Minibinder design against a Bacteroidales thioredoxin family protein

A leucine at the end of a β-strand sat in the middle of this site on a thioredoxin family protein from Bacteroidales. The starting design, a 72-residue minibinder, reached it with both a helix and a strand. All structures and binding effects described here were computed, and none was measured.

Target sequence: MYNTLTTVQTRAVVLVSSLEEFKSYLNTSLVAVCFTATWSGPCKMYKPIYHKVSEKYTASVCRFLEVDVDESPELAELFNVVKVPTTIIIKNGEVVAQALGILTEAALTELIESYKVK

Starting binder: DPEADRRELFRLSRRLHEEHGVTFAWRRLNKRTGRAMLYRDGEDEPAVTITFPASESPLAAFYRIAEEFLSR

The predicted pose of the binder on its target:
């Protein structure tokens, strides 16, 4: 059995740059979205936490998206995000949670676990 | 009005973090009730939590939890 033959090419965290791409992920029942900027120190600190949490879930359970607010300002405007990092949790197309800043791995995991399998 | 509320929430939460080192988050518990939380930097558990009616905005929830946190 070849690991390379069964390896999924997509990263656990998907960088989303357009509204159409973003909407395509909302068919998944649970979606996390992290709004970031490359110049932000807090985002640099949060990125490894967000990615580590994403590794706990398959895409069918929870999709983890990342949106760079400078590359995709229309997405940031859609959610009125003016500060990074900001995480939102979307269940069945509706925002069910929001965190305005850095959360620990355990805190972010708890938010996601609250909505898993519903 | 909802856009202004969201911008105000970001502004106030940033100020609370700068002054007190806490991060604001909220979540829905069920159709009628939400929970707001303030996390100290690096802590897994919230320093303060409250429940709020789902009919209230996250900004209103922020005012309530910030008042509770600051009153100690």
């Amino acid at each position: 059995m070849y690991n390379t033959l069964t390896t999924v090419q997509t990263r656990a965290v998907v960088l989303v740059s357009s509204l159409e791409e973003f909407k395509s992920y909302l068919n998944t029942s649970l979606v996390a979205v992290c709004f970031t900027a490359t110049w932000s120190g807090p985002c640099k600190m949060y990125k490894p936490i967000y990615h580590k949490v994403s590794e706990k879930y398959t895409a069918s359970v929870c999709r983890f998206l990342e949106v760079d607010v400078d590359e995709s300002p229309e997405l940031a405007e859609l959610f009125n995000v003016v500060k990074v990092p900001t995480t939102i949790i979307i269940k069945n197309g509706e925002v069910v949670a929001q965190a305005l800043g850095i959360l620990t791995e355990a805190a972010l995991t708890e938010l996601i676990e609250s909505y898993k399998v519903k | 009005d909802p856009e202004a509320d969201r911008r105000e929430l970001f502004r106030l939460s940033r100020r609370l973090h700068e002054e007190h080192g806490v991060t604001f988050a909220w979540r829905r518990l069920n159709k009628r009730t939400g929970r707001a939380m303030l996390y100290r930097d690096g802590e897994d558990e919230p320093a303060v939590t409250i429940t709020f009616p789902a009919s209230e905005s996250p900004l209103a929830a922020f005012y309530r939890i910030a008042e509770e946190f600051l009153s100690r």

The binder's first strand paired with target V96 to L100, its first helix lay along the target's N80–K83 loop, and its second strand and a loop met the region from L103 to A107. Each variant was made from the running best, initially the starting design. Target residues are marked as such below, and all others are the binder's.

Variant 1. S13Q in the helix and F24V in the first strand changed residues resting against target L100, while E43K changed a loop residue grazing target T104. The variant underperformed in silico. Q13 hydrogen-bonded to the target L100 backbone, but V24 kept only its backbone pairing, and F10 lost contact with target V81, K83 and L100. The missing ring at 24 may have unsettled neighbouring side chains.

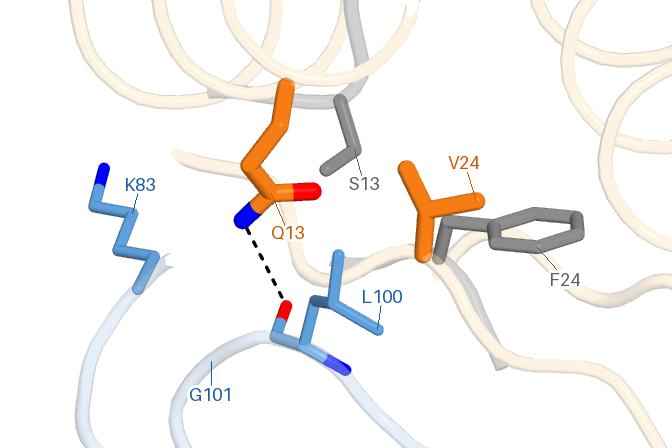
F24V and S13Q near target K83, L100 and G101, with old side chains gray, new ones orange and target residues blue. In every panel, a dashed line is a polar contact in that particular model; a bond that most other predictions lack is treated as absent in the text.

Variant 2. F24L and A25L replaced strand residues touching target L100 and A99, and D44E lengthened a loop residue hydrogen-bonded to target T104. The combination was predicted to be deleterious. E44 lost that bond, L24 lost side-chain contact with target L100, and F10 gave up the same contacts as before, again suggesting a role for the ring.

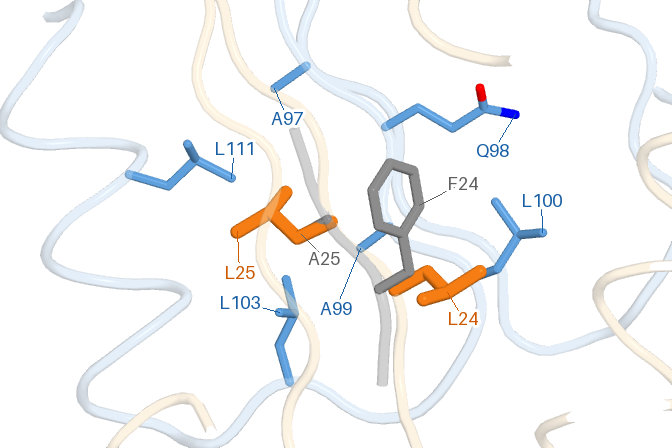
F24L and A25L beside target A97 to L100, L103 and L111.

Variant 3. F10D removed a helix ring that lay against target N80 to K83, T86 and L100. It came with A25S, by target A99, and R28N, at a strand position bonded to the target V96 and Y115 backbones. The predicted effect was strongly deleterious. D10 and S25 gained hydrogen bonds to the target backbone, but D10 reached only target V82, probably too little to replace the ring.

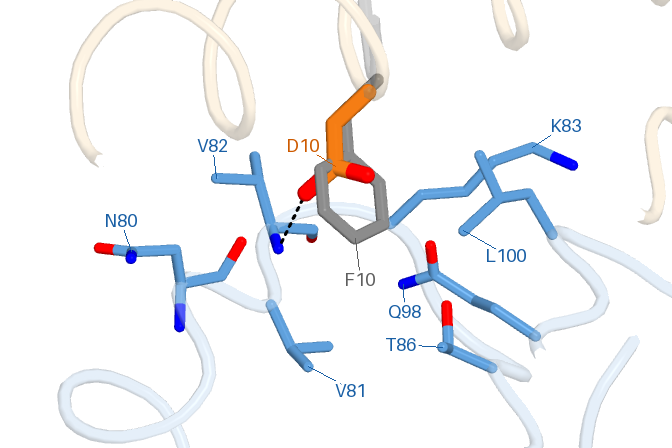
F10D with target N80 to K83, T86, Q98 and L100.

Variant 4. E3K reversed a helix charge next to target N80, and E43D shortened the residue skimming target T104. Together they were predicted to be neutral and were not kept. K3 only brushed the target and R6 lost its hydrogen bond to target N80, so these peripheral contacts seemed to matter little.

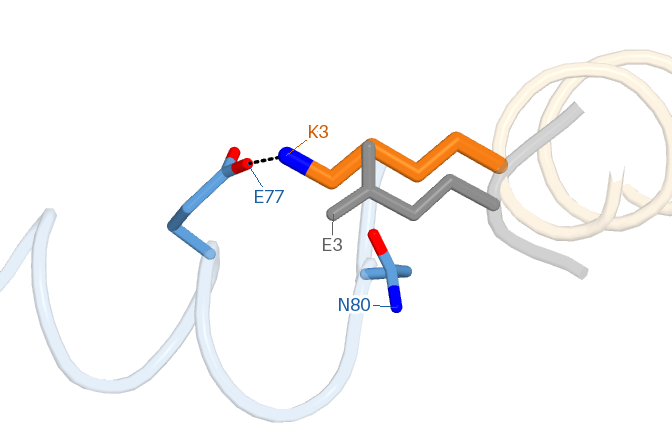
E3K near target E77 and N80.

Variant 5. R28M altered the strand residue at target V96 and Y115, and Y39F took the hydroxyl from a second-strand ring lying against target L103 and A107. In silico, the pair underperformed by a wide margin. The binder could not be placed reliably, leaving no contacts to explain the result.

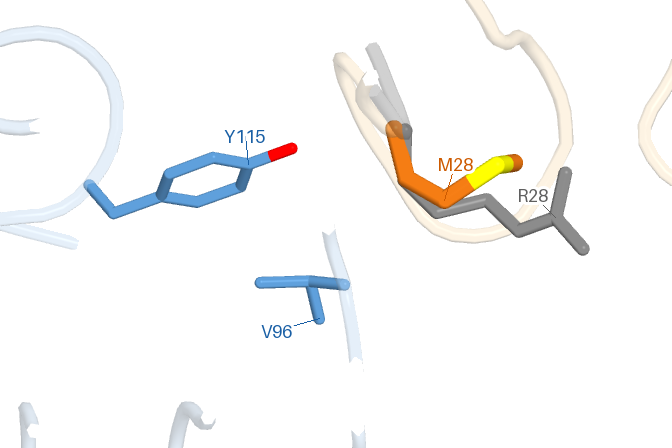
R28M by target V96 and Y115.

Variant 6. S13Q, beside target L100, was combined with W26N, where tryptophan covered target V95 to Q98, and R28L, at target V96. This was predicted to be highly deleterious. No dependable binding arrangement emerged. Losing the broad indole surface was a plausible cause, though inseparable from the other edits.

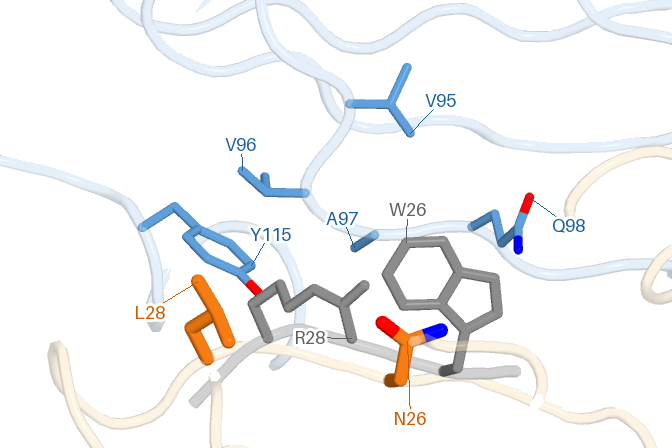
W26N and R28L with target V95 to Q98 and Y115.

Variant 7. R14K changed a helix residue lying against target K83, and E43R made the loop position near target T104 positive. The variant fell far short of the running best in silico. The binder shifted: R6 and F10 met target L78 and E77, and L9 left target L100 for N80. Why these edits moved it was unclear.

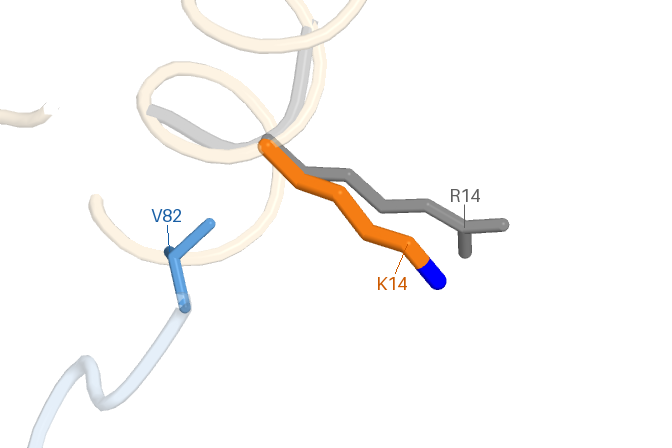
R14K near target V82, with the old binder overlaid on the variant's pose.

Variant 8. R7A trimmed a helix residue grazing target N80 and V82, while Y39H changed the ring on target L103 and A107. A large deleterious effect was predicted. The binder's position was uncertain. Histidine may have suited this nonpolar patch poorly, although the variant containing phenylalanine had also lost out.

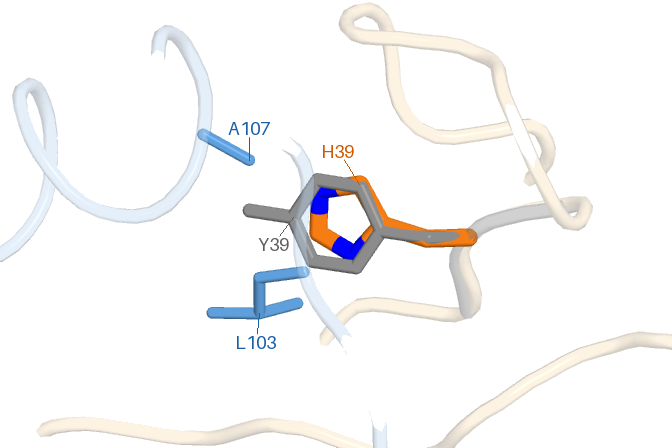
Y39H by target L103 and A107, with the variant overlaid on the earlier design's pose.

Variant 9. E3S and T23Y changed residues touching target N80 and G101. R27Y replaced a strand arginine that lay over target A97 and L111 and hydrogen-bonded to target S114 and Y115. The set underperformed badly in silico. No trustworthy complex was obtained, perhaps because rigid rings fitted poorly at either strand position.

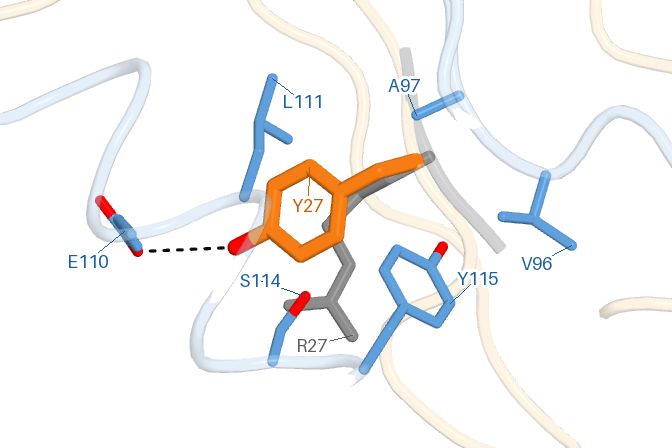
R27Y among target V96, A97, E110, L111, S114 and Y115.

Variant 10. R6Q replaced the helix arginine hydrogen-bonded to target N80, and F10Q replaced the ring spanning the target's N80–K83 loop and L100. The pair outperformed the starting design in silico and became the running best. Q6 hydrogen-bonded to target Q98. Q10 bonded to the backbone of target V82 and K83 while still touching V81 and L100. Glutamine apparently had the reach, which aspartate lacked, to satisfy exposed backbone and retain packing, though neither edit was tried alone.

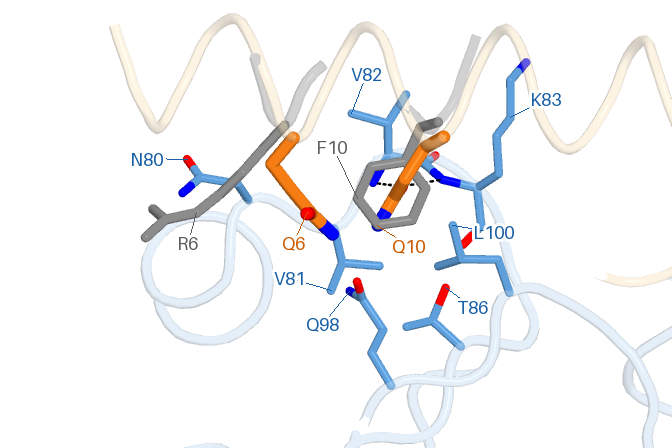
F10Q and R6Q with target N80 to K83, T86, Q98 and L100.

Variant 11. E3D and Q6Y changed helix residues touching target N80, and R28E reversed the charge by target V96 and Y115. These edits were predicted to be strongly deleterious. D3 gained a hydrogen bond to target N80, Y6 lacked the bond to target Q98, and E28 kept its backbone bonds. The lost bond or the charge reversal could have been responsible.

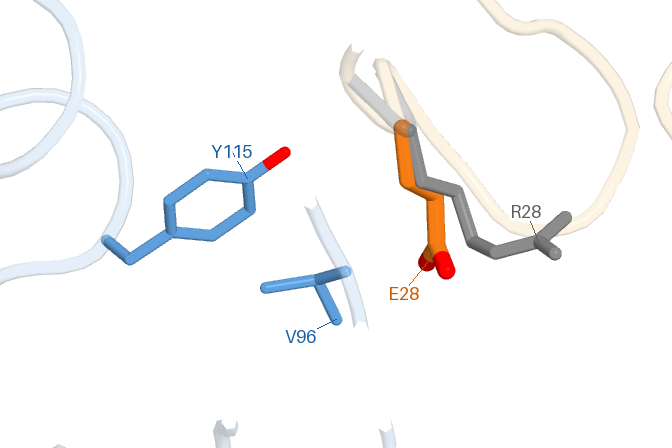
R28E beside target V96 and Y115.

Variant 12. W26F shrank the ring covering target V95 to Q98, and M37K changed a second-strand residue just reaching target L111. Relative to the running best, the variant underperformed in silico. K37 formed a salt bridge with target E110, but F26 touched only target Q98 and L100, and R27 lost its bond to target S114. The salt bridge probably could not offset those losses.

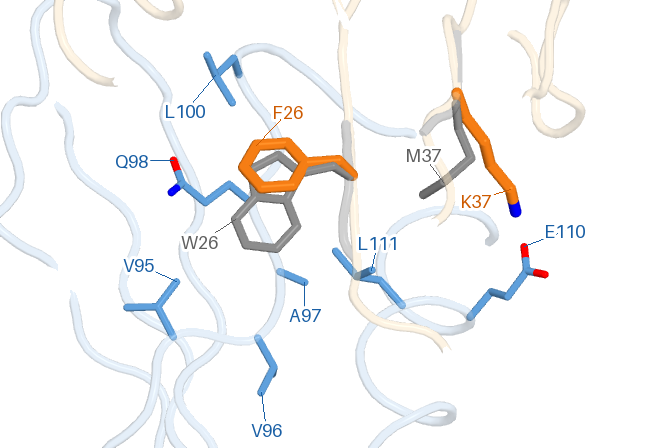
W26F and M37K with target V95 to Q98, L100, E110 and L111.

Variant 13. Q10N shortened the amide bonded to the target V82 and K83 backbone, and A25K put a long, charged side chain against target A99. The prediction was severely deleterious. No reliable placement was found. Asparagine may have been too short, or lysine unsuited to the nonpolar surface.

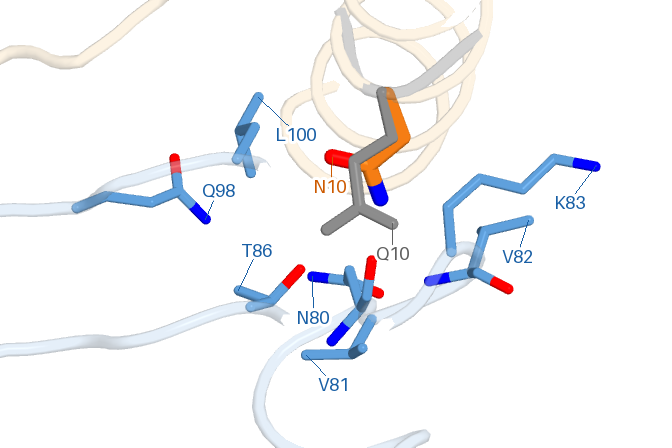
Q10N near target N80 to K83, T86 and L100, with the variant overlaid on the earlier design's pose.

Variant 14. E3F, at the residue touching target N80, was paired with R28E, by target V96 and Y115. The pair greatly underperformed in silico. F3 made no lasting contact, while E28 preserved the backbone bonds. Since position 3 had tolerated lysine, R28E was the likelier cause, perhaps through its charge, though the contacts did not show this.

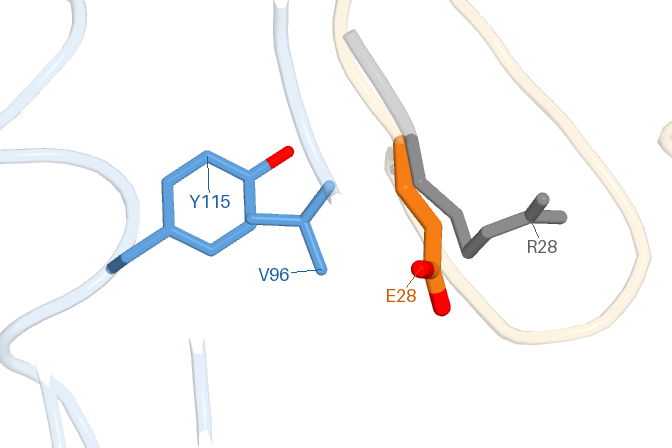
R28E next to target V96 and Y115.

Variant 15. E3A, R11E and R14A all lay in the helix. E3 had touched target N80, R11 had made no lasting contact, and R14 had held its positive charge close to target K83. The trio was predicted to be beneficial and became the running best. E11 formed a salt bridge with target K83, and A14 and Q10 both touched that lysine. Exchanging repulsion for attraction was the likely reason, although no edit was isolated.

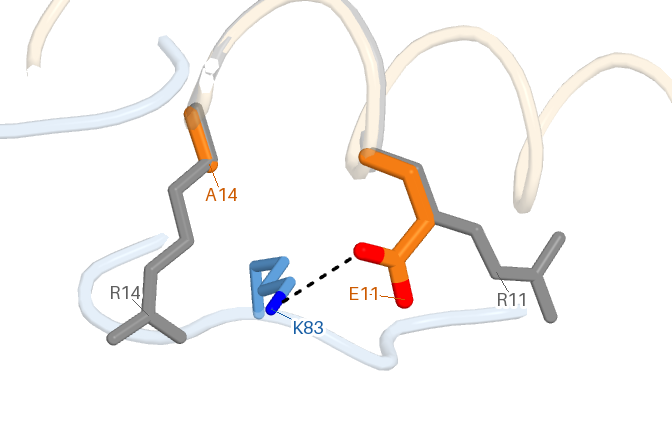
R14A and R11E around target K83.

Variant 16. A25L, R27H and R28E changed strand residues facing, respectively, target A99, the target helix at L111 to Y115, and target V96. The result was predicted to be deleterious. L25 additionally reached target L111, but the shorter H27 missed the bond to target S114. That loss and the charge reversal at 28 may both have contributed.

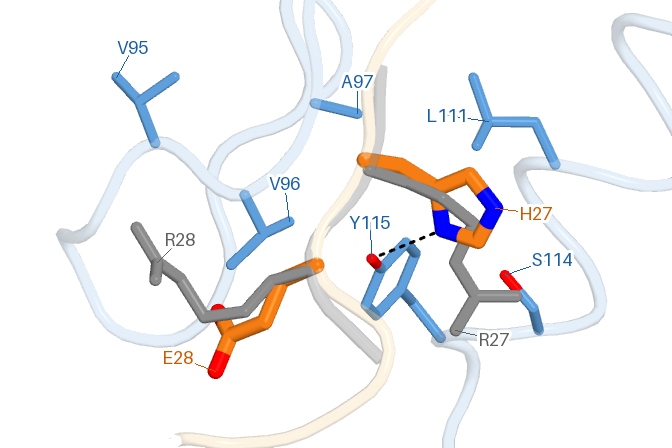
R27H and R28E with target V95 to A97, L111, S114 and Y115.

Variant 17. L9M altered a helix residue against target L100, and E43L made the residue near target T104 nonpolar. The effect was predicted to be neutral, so the running best stood. M9 kept the contact and L43 stayed marginal, suggesting that either nonpolar side chain served at 9.

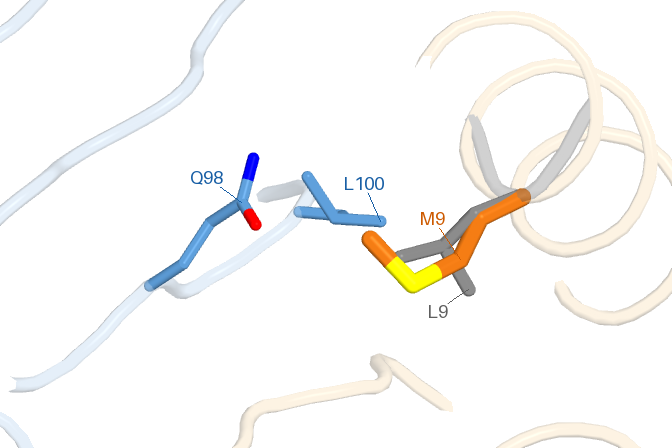
L9M near target Q98 and L100.

Variant 18. F24Y added a hydroxyl to the ring on target L100, and E43Q removed the charge near target T104. The variant matched the running best in silico and was not kept. Like valine and leucine, Y24 retained only the backbone bond to target L100. Its better showing hinted that the ring itself mattered more than that side-chain contact.

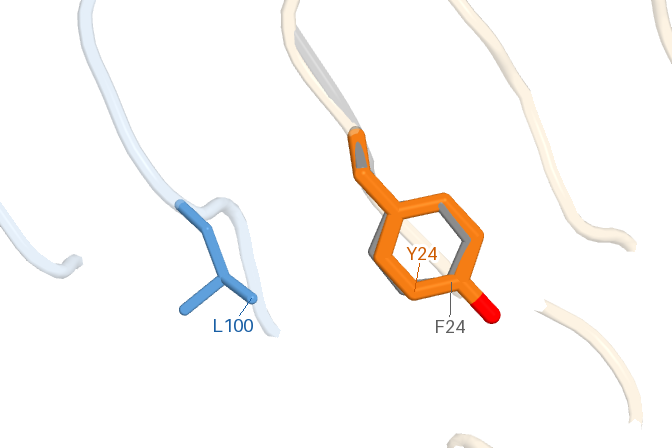
F24Y beside target L100.

The overall best was variant 15, carrying E3A, R6Q, F10Q, R11E and R14A. It far outperformed the starting design in silico, with a confidently predicted interface.

Final binder: DPAADQRELQELSARLHEEHGVTFAWRRLNKRTGRAMLYRDGEDEPAVTITFPASESPLAAFYRIAEEFLSR

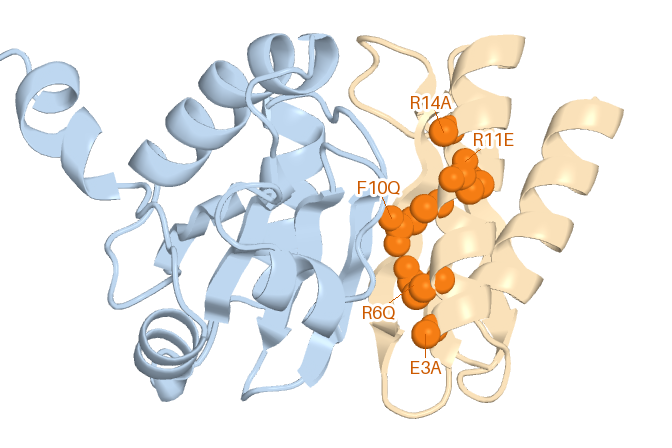
The final complex, with the target pale blue, the binder pale orange and side chains that differ from the start as orange spheres.

Because edits always came in groups, preferences at single positions remained inferences. The predictions favored a strand paired with target V96, Q98 and L100, bearing an aromatic ring at 24, alanine at 25, tryptophan at 26 and arginines at 27 and 28. They also favored keeping Y39 against target L103 and A107, and D44 bonded to target T104.

On the helix, the predictions favored glutamines at 6 and 10 to bond with target Q98 and the V82–K83 backbone, a nonpolar residue at 9 against target L100, and an acid at 11 with a small, uncharged residue at 14 beside target K83. Positions 3 and 43 accepted several side chains, although both variants with a positive charge at 43 underperformed. The predictions argued against positive charge next to target K83, shorter polar residues at 10, smaller residues at 26 and any tested replacement of R28.